# Fitting a helical minibinder to an actinomycete carboxyltransferase domain

Proline rings, aliphatic side chains, backbone groups and charged residues lie close together at this site on a carboxyltransferase domain-containing protein from Actinomycetes. The chemical problem is to cover the nonpolar surface while compensating any polar group that loses its water. All structures and binding outcomes here are predictions from modeled complexes, and none is measured.

The target sequence: MVPPRPLTALRVAPGPRADWFSPAAAHALTSTSWTVQPASDRTGVRLGGNALGRRIGDLPSEPTVIGAIQVPPDGQPIVLGPDAGVSGGYPVLAVVLDADVDALAQVRPGEQVRFRWA

The starting minibinder, 78 residues long: RYRFKTFEERYEFMKKAISELSRRDGDGQLSEEEKQHYPSMERFFARILEAMRNDDDENEQIAKTVFRILIAKYRAIR

Folding the sequences together gives this model.
Amino acid sequence: MVPPRPLTALRVAPGPRADWFSPAAAHALTSTSWTVQPASDRTGVRLGGNALGRRIGDLPSEPTVIGAIQVPPDGQPIVLGPDAGVSGGYPVLAVVLDADVDALAQVRPGEQVRFRWA
Amino acid sequence: RYRFKTFEERYEFMKKAISELSRRDGDGQLSEEEKQHYPSMERFFARILEAMRNDDDENEQIAKTVFRILIAKYRAIR
């Protein structure tokens, strides 16, 4: 049981660039309690926690999907929101399931979220 | 509910689209962009099939989410 203002683990499916990540990074995604950052907005929910490792290199542009978990070079994930533009530069490890996207949108800065592989 | 009937129609559309991409791949007719996206589209389609083996709310949500990704990739290469 989590304390007041709990979030159940948000379910994720493998993203289009999951191959850019090691099994350790995929494990870290679901084993970290992520803190929602103050810089979050309608383009994305920014998360702070254990940095996720990713492959370095040029990534071809891919279409945006609401709920996509992008991993920038600093390893701190961004979950794409409804105003996200075309995603160009960051690989997507996972995508939050449609039913769970609304729950993430209600989390306030400073609150924590967890993920689980569906 | 209507979810499997509607999903079945969308599923058949994408099955045909992936079959056409497979045929064009065999004929050497895919663009470079299509080649970049086609293998992952097949993997996502397979994941939808796996989710459909179980008729529960979680697997329905998995299938819906993965189908959205698949459609987005398909529209990007049309």

Each step is made on the best design so far, the reference, and judged against it. The first reference is the starting binder, which cannot be placed reliably on the target.

## Helix 3 and the surface beneath it

Step 1 combines Lys73→His and Ala76→Met in the binder, and the predicted consequence is greatly strengthened binding. A defined pose emerges, with His73 against target Pro16 and Pro63, and Met76 against target Ser61 and Pro63. A flat ring and a flexible nonpolar chain plausibly suit these prolines, though their contributions cannot be separated. Both are carried forward.

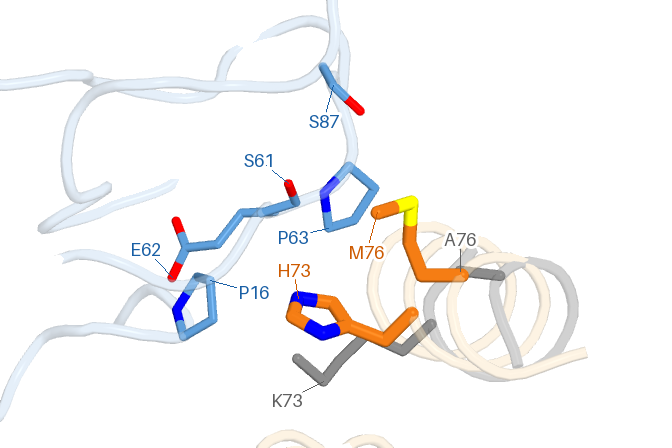
Lys73→His and Ala76→Met near target Pro16, Ser61 and Pro63, with old side chains gray, new ones orange and target residues blue. In every panel, a dashed line is a polar contact in that particular model; a bond that most other predictions lack is treated as absent in the text.

After Ile62→Val in step 2, the binder shows a computed gain in affinity over the reference. Valine touches target Leu97 and Ala118 just as isoleucine does. Nearby, binder Arg47 gains a hydrogen bond to the Ala118 backbone, and binder Glu58 settles against the same residue. Trimming the side chain may subtly reseat the helices. Val62 stays.

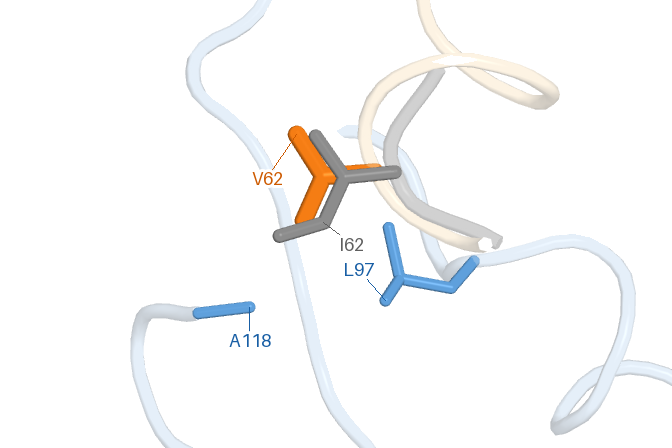
Ile62→Val beside target Leu97 and Ala118.

When the binder undergoes Thr65→Val in step 3, its complex is expected to form far less readily. Valine keeps contact with target Leu97 and adds Val95, but threonine's hydrogen bond to the target Asp98 backbone disappears, as do contacts made by binder Arg47, Gln61 and His73. The side chains are nearly the same shape, so I infer that the hydroxyl helps position the helix. Thr65 remains.

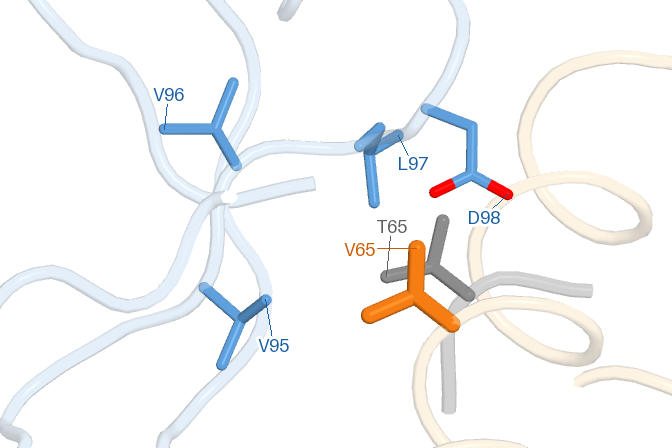
Thr65→Val beside target Val95, Leu97 and Asp98.

For step 4, Glu58→Met with Arg68→Lys, the short version is much worse predicted binding. In the reference, Glu58 forms a salt bridge with target Arg116, while Arg68 pairs with target Asp98 and hydrogen-bonds to the Ile66 backbone. Methionine has no charge and lysine lacks arginine's spread of donors, but the variant has no dependable pose to inspect. Neither is kept.

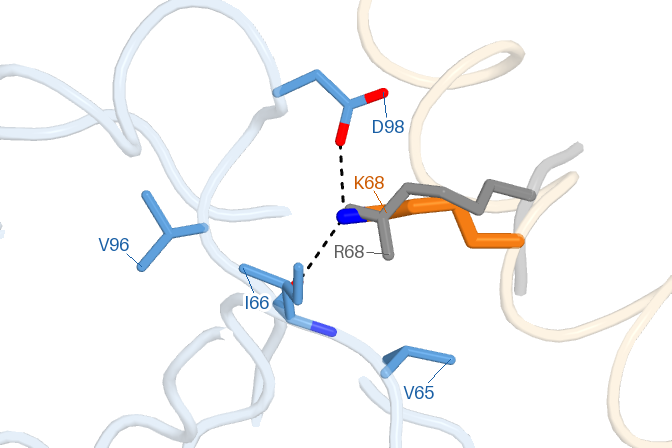
Arg68→Lys with target Ile66 and Asp98.

## Around the target's proline loops

Step 5 pairs Phe44→Leu with Ile69→Thr, and the modeled verdict is improved binding. Leu44 keeps phenylalanine's contact with target Pro16 but leaves Gly15, while position 69 shifts from target Val95 to Pro16. Helix 2 also engages more widely: binder Ser40 meets Pro16, binder Arg47 meets target Pro14, and binder Arg43 forms a salt bridge with target Asp19. The smaller side chains may together make room for this loop. Both enter the reference.

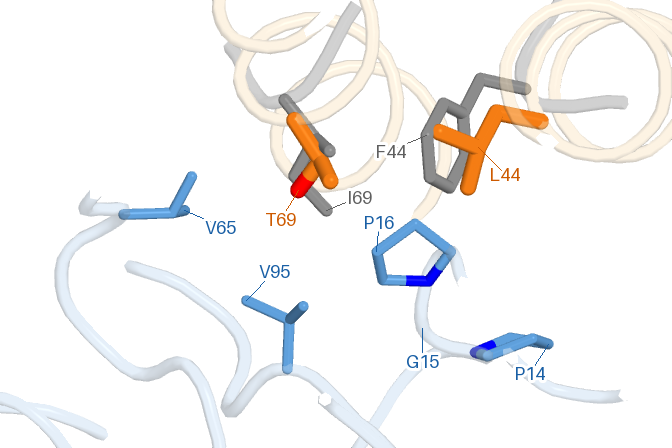
Phe44→Leu and Ile69→Thr around target Gly15, Pro16 and Val95.

With His37→Gln and Ala72→Ile installed in step 6, the design is predicted to be an inferior binder. Position 37 only grazes the target either way. Ile72 adds target Val65 to alanine's contact with Pro63, while binder Met76 slides from target Ser61 to Glu62. The extra bulk may nudge the helix end, although Gln37 could also be responsible. The pair is dropped.

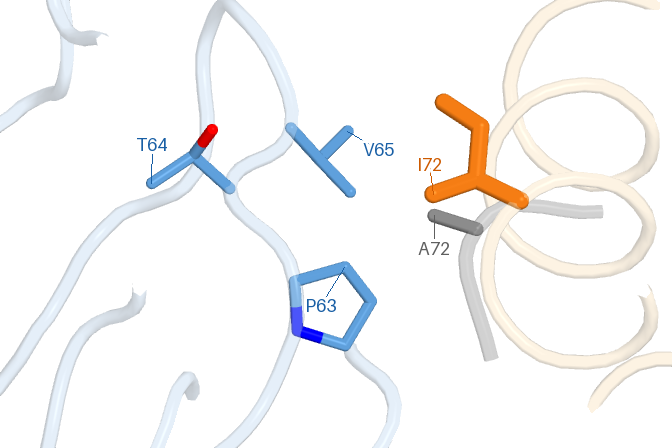
Ala72→Ile next to target Pro63 and Val65.

Step 7 is Thr69→Gln, and its computed consequence is weakened binding. Glutamine leaves target Pro16, hydrogen-bonds to the Pro14 backbone and touches Val95, and binder Arg68 picks up target Val65. Isoleucine at 69 also reaches Val95, so a short side chain resting on Pro16 may simply fit better. The reference keeps threonine.

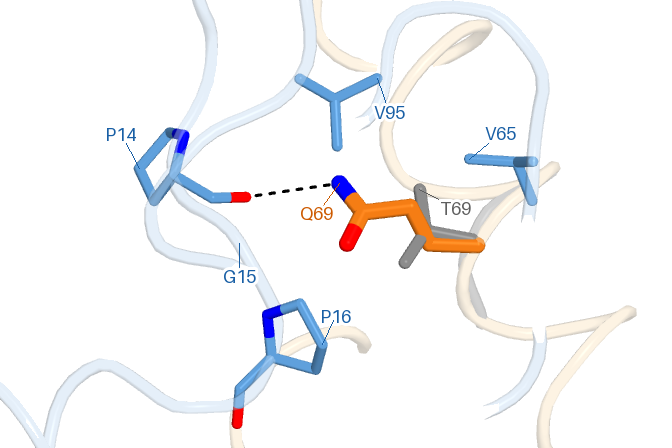
Thr69→Gln among target Pro14, Pro16 and Val95.

After Leu44→Arg and Arg68→Met in step 8, the binder shows a large loss in predicted affinity and can no longer be placed with confidence. One substitution puts a charge where leucine covers target Pro16; the other removes the group that holds target Asp98 and the Ile66 backbone. Either could be costly, and both are discarded.

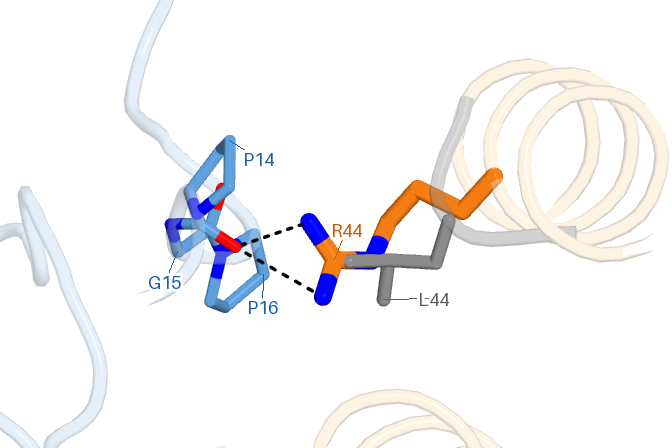
Leu44→Arg with target Pro14, Gly15 and Pro16.

## The amino-terminal end of helix 3

If the binder undergoes Gln61→Glu, as in step 9, its complex is expected to form about as readily. Glutamine only skims target Leu97, Asp98 and Ala99, whereas glutamate rests on Ala99. This looks like an edge position with room for a charge. Gln61 stays in the reference.

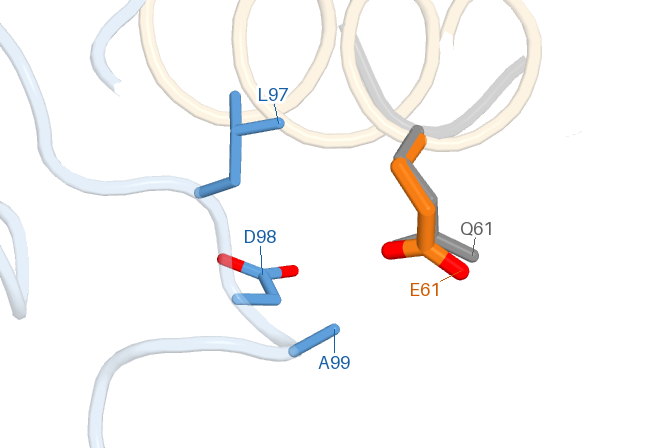
Gln61→Glu near target Leu97, Asp98 and Ala99.

The short version for step 10, Glu58→Asp, is worse modeled binding. Aspartate retains the salt bridges with target Arg11 and Arg116 but loses glutamate's packing against Arg11 and Ala118. Charge pairing alone seems insufficient, perhaps because holding those arginines with a shorter side chain compromises the fit. Glu58 is retained.

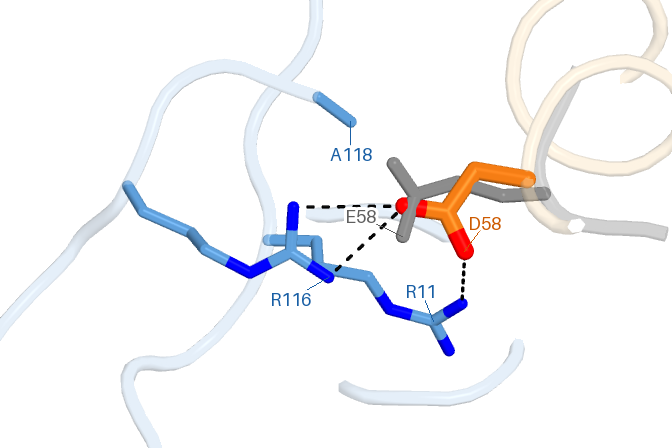
Glu58→Asp facing target Arg11, Arg116 and Ala118.

## Where helix 2 crosses target Pro16

Step 11 brings Ser40→Trp and His73→Asn, and the predicted verdict is sharply worsened binding. Tryptophan still touches target Pro16 but lacks serine's hydrogen bond to its backbone. Asn73 keeps target Pro63 and lets go of Pro16. Each substitution thus takes something from the same proline, and neither is adopted.

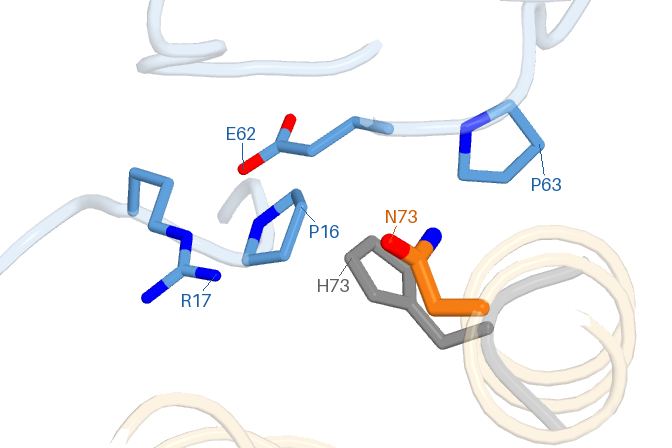
His73→Asn near target Pro16 and Pro63.

In step 12, the expected consequence of Ser40→Asp is greatly weakened binding. Aspartate stays against target Pro16 and gains a salt bridge with Arg17, yet the hydrogen bond to the Pro16 backbone goes. Binder Gln36 also loses its backbone hydrogen bond to Arg17, and binder Thr69 leaves Pro16. Taken with the tryptophan variant, this suggests that position 40 needs a small hydrogen-bond donor. Serine remains.

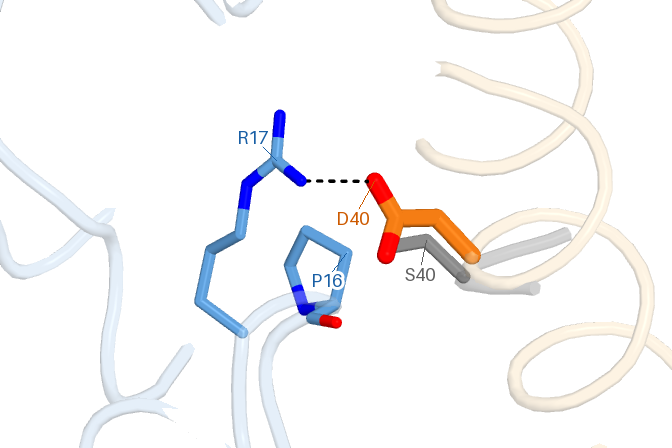
Ser40→Asp beside target Pro16 and Arg17.

## The target's strands and their neighboring loops

After Arg43→Phe and Val62→Phe in step 13, computed affinity is roughly level with the reference. Position 43 trades its salt bridge with target Asp19 and its bond to the Pro16 backbone for packing on Pro14 and Ala18. Phe62 leaves target Leu97, keeps Ala118 and reaches Ala13 and Pro14, while binder Arg47 loses its bond to Ala118. New nonpolar contact may offset the polar losses. The reference is unchanged.

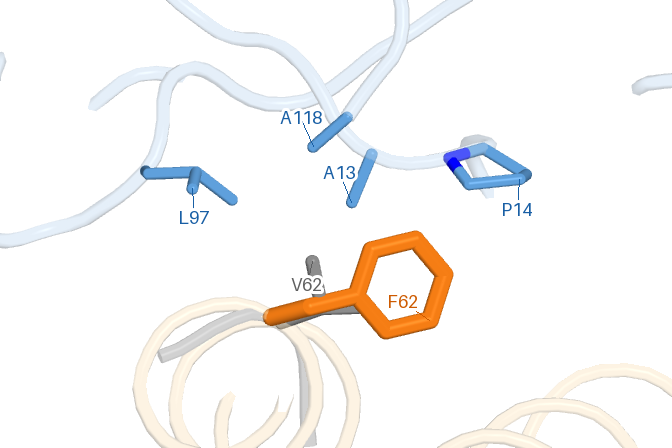
Val62→Phe among target Ala13, Pro14, Leu97 and Ala118.

When the binder takes on Arg43→Asn and Glu58→Met in step 14, the complex is predicted to form less readily. Asn43 makes no lasting contact, and Met58 lies against target Arg11 and Ala118 without glutamate's salt bridges. Binder Thr65 gains target Ala13, but binder Arg47, Val62 and Met76 all give up contacts. Here little seems to replace the lost charge pairs, and the variant is set aside.

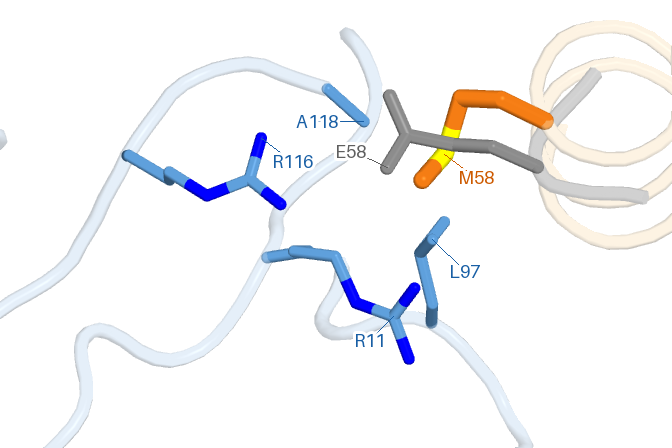
Glu58→Met near target Arg11, Arg116 and Ala118.

For Glu58→Arg with Val62→Ala, step 15, the prediction in short is worse binding. Arg58 finds no stable partner, plausibly repelled by the target's arginines, and Ala62 only brushes the surface that valine covers. Binder Gln61 gains a hydrogen bond to target Arg11 and binder Thr65 reaches Ala13, but Thr65 and binder Arg47 lose their bonds to the target backbone. Neither substitution is kept.

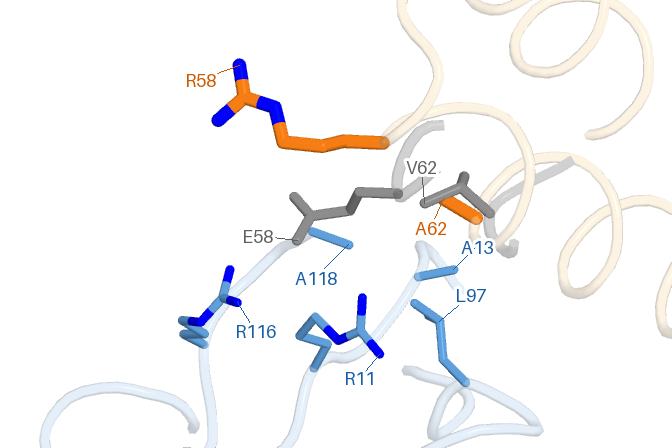
Val62→Ala and Glu58→Arg with target Arg11, Leu97, Arg116 and Ala118.

Step 16 joins Gln61→Tyr to His73→Asn, and the computed verdict is worsened binding. Tyrosine packs against target Leu97 and Ala99, which glutamine hardly reaches, and Asn73 this time keeps both target Pro16 and Pro63. However, binder Gln36 and Ser40 lose their hydrogen bonds to target Arg17 and Pro16. Both Asn73 variants disturb this loop, though neither isolates that substitution. The reference stands.

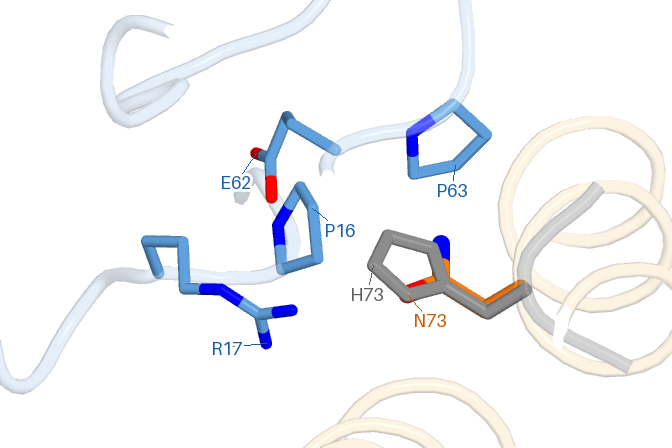
His73→Asn with target Pro16, Arg17 and Pro63.

With Arg47→Ala and Glu58→Pro installed in step 17, the design is modeled as a roughly equivalent binder. Ala47 still touches target Pro14 but cannot bond to Ala118, and Pro58 loses glutamate's contacts altogether. Binder Gln61 bonds to target Arg11 and binder Thr65 meets target Ala13, but those gains also appear in step 15, so the contacts do not explain this tolerance. The pair is not carried forward.

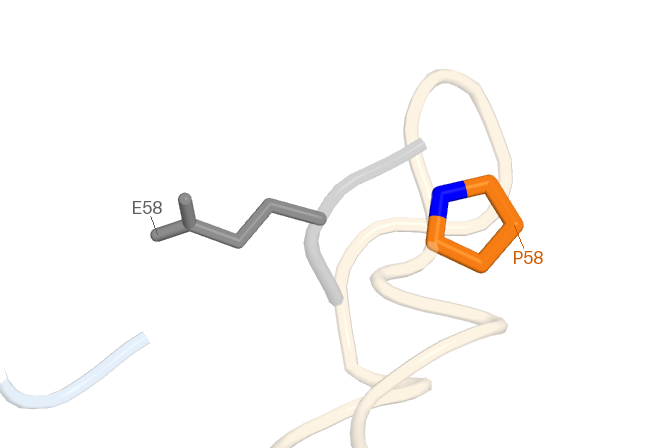
Glu58→Pro, with the old binder laid onto the new pose and no target residue near enough to draw.

## The carboxy-terminal half of helix 3

Step 18 is Ala72→Val, and the predicted consequence is essentially preserved binding. Valine keeps target Pro63 and adds Val65, while binder Met76 loses target Ser61, which may be an even trade. Isoleucine makes the same contacts in step 6, so that loss may reflect its greater size or the accompanying Gln37. Ala72 stays.

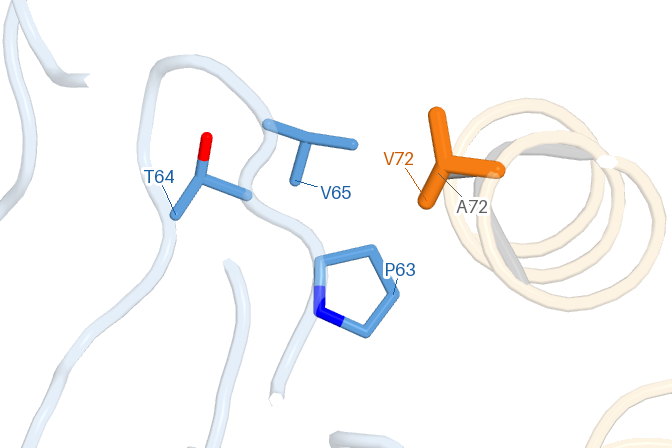
Ala72→Val next to target Pro63 and Val65.

After Arg43→Lys and Arg68→Glu in step 19, the binder shows a computed loss in affinity. Lys43 only grazes target Asp19 and Glu68 only grazes target Val65, so the arginines' salt bridges and backbone hydrogen bonds are gone. Glutamate also brings a like charge toward target Asp98, which probably adds to the cost. Neither is retained.

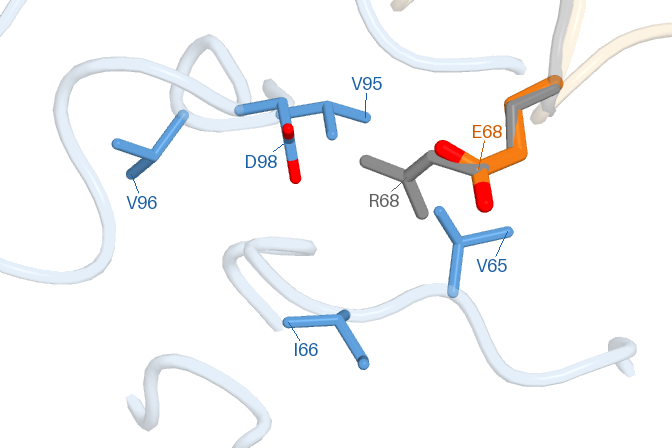
Arg68→Glu near target Val65, Ile66 and Asp98.

## The whole interface

The best design overall is the reference from step 5, carrying Phe44→Leu, Ile62→Val, Ile69→Thr, Lys73→His and Ala76→Met. Its interface is modeled with confidence, and it is predicted to bind far better than the start.

Its sequence: RYRFKTFEERYEFMKKAISELSRRDGDGQLSEEEKQHYPSMERLFARILEAMRNDDDENEQVAKTVFRTLIAHYRMIR

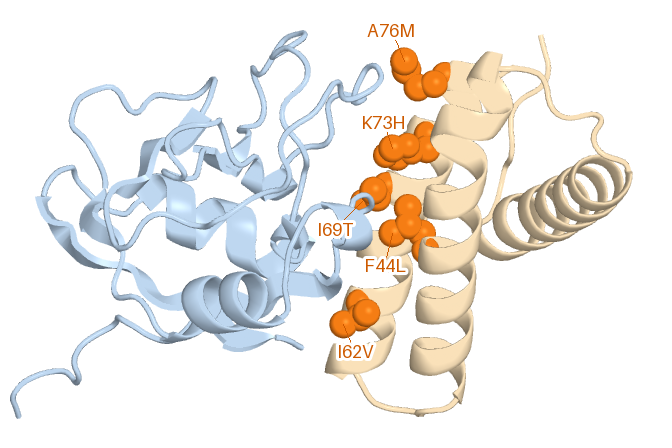
The final complex, with the target pale blue, the binder pale orange and side chains that differ from the start as orange spheres.

The predictions favor a binder that covers the target's prolines while hydrogen-bonding to its backbone. The clearest preferences are for small hydroxyl residues: binder Ser40 at the backbone of target Pro16, and binder Thr65 at that of target Asp98. Neither a new salt bridge at 40 nor extra nonpolar contact at 65 makes up for replacing them.

For packing, they favor uncharged side chains of modest size: binder Leu44 and Thr69 on target Pro16, His73 spanning target Pro16 and Pro63, Met76 on target Ser61 and Pro63, and Val62 on target Leu97 and Ala118. Arginine appears to suit binder position 68, where it reaches target Asp98 and the Ile66 backbone; every variant lacking it fares worse, though always alongside another substitution. Binder Arg43, Arg47 and Glu58 supply polar contacts that certain paired substitutions can do without, and positions 61 and 72 tolerate conservative changes.

On their own, Asp40, Asp58, Val65 and Gln69 in the binder each lower predicted binding and are best avoided. Paired substitutions also argue, less directly, against tryptophan at 40, arginine at 44 or 58, methionine at 58 and asparagine at 73.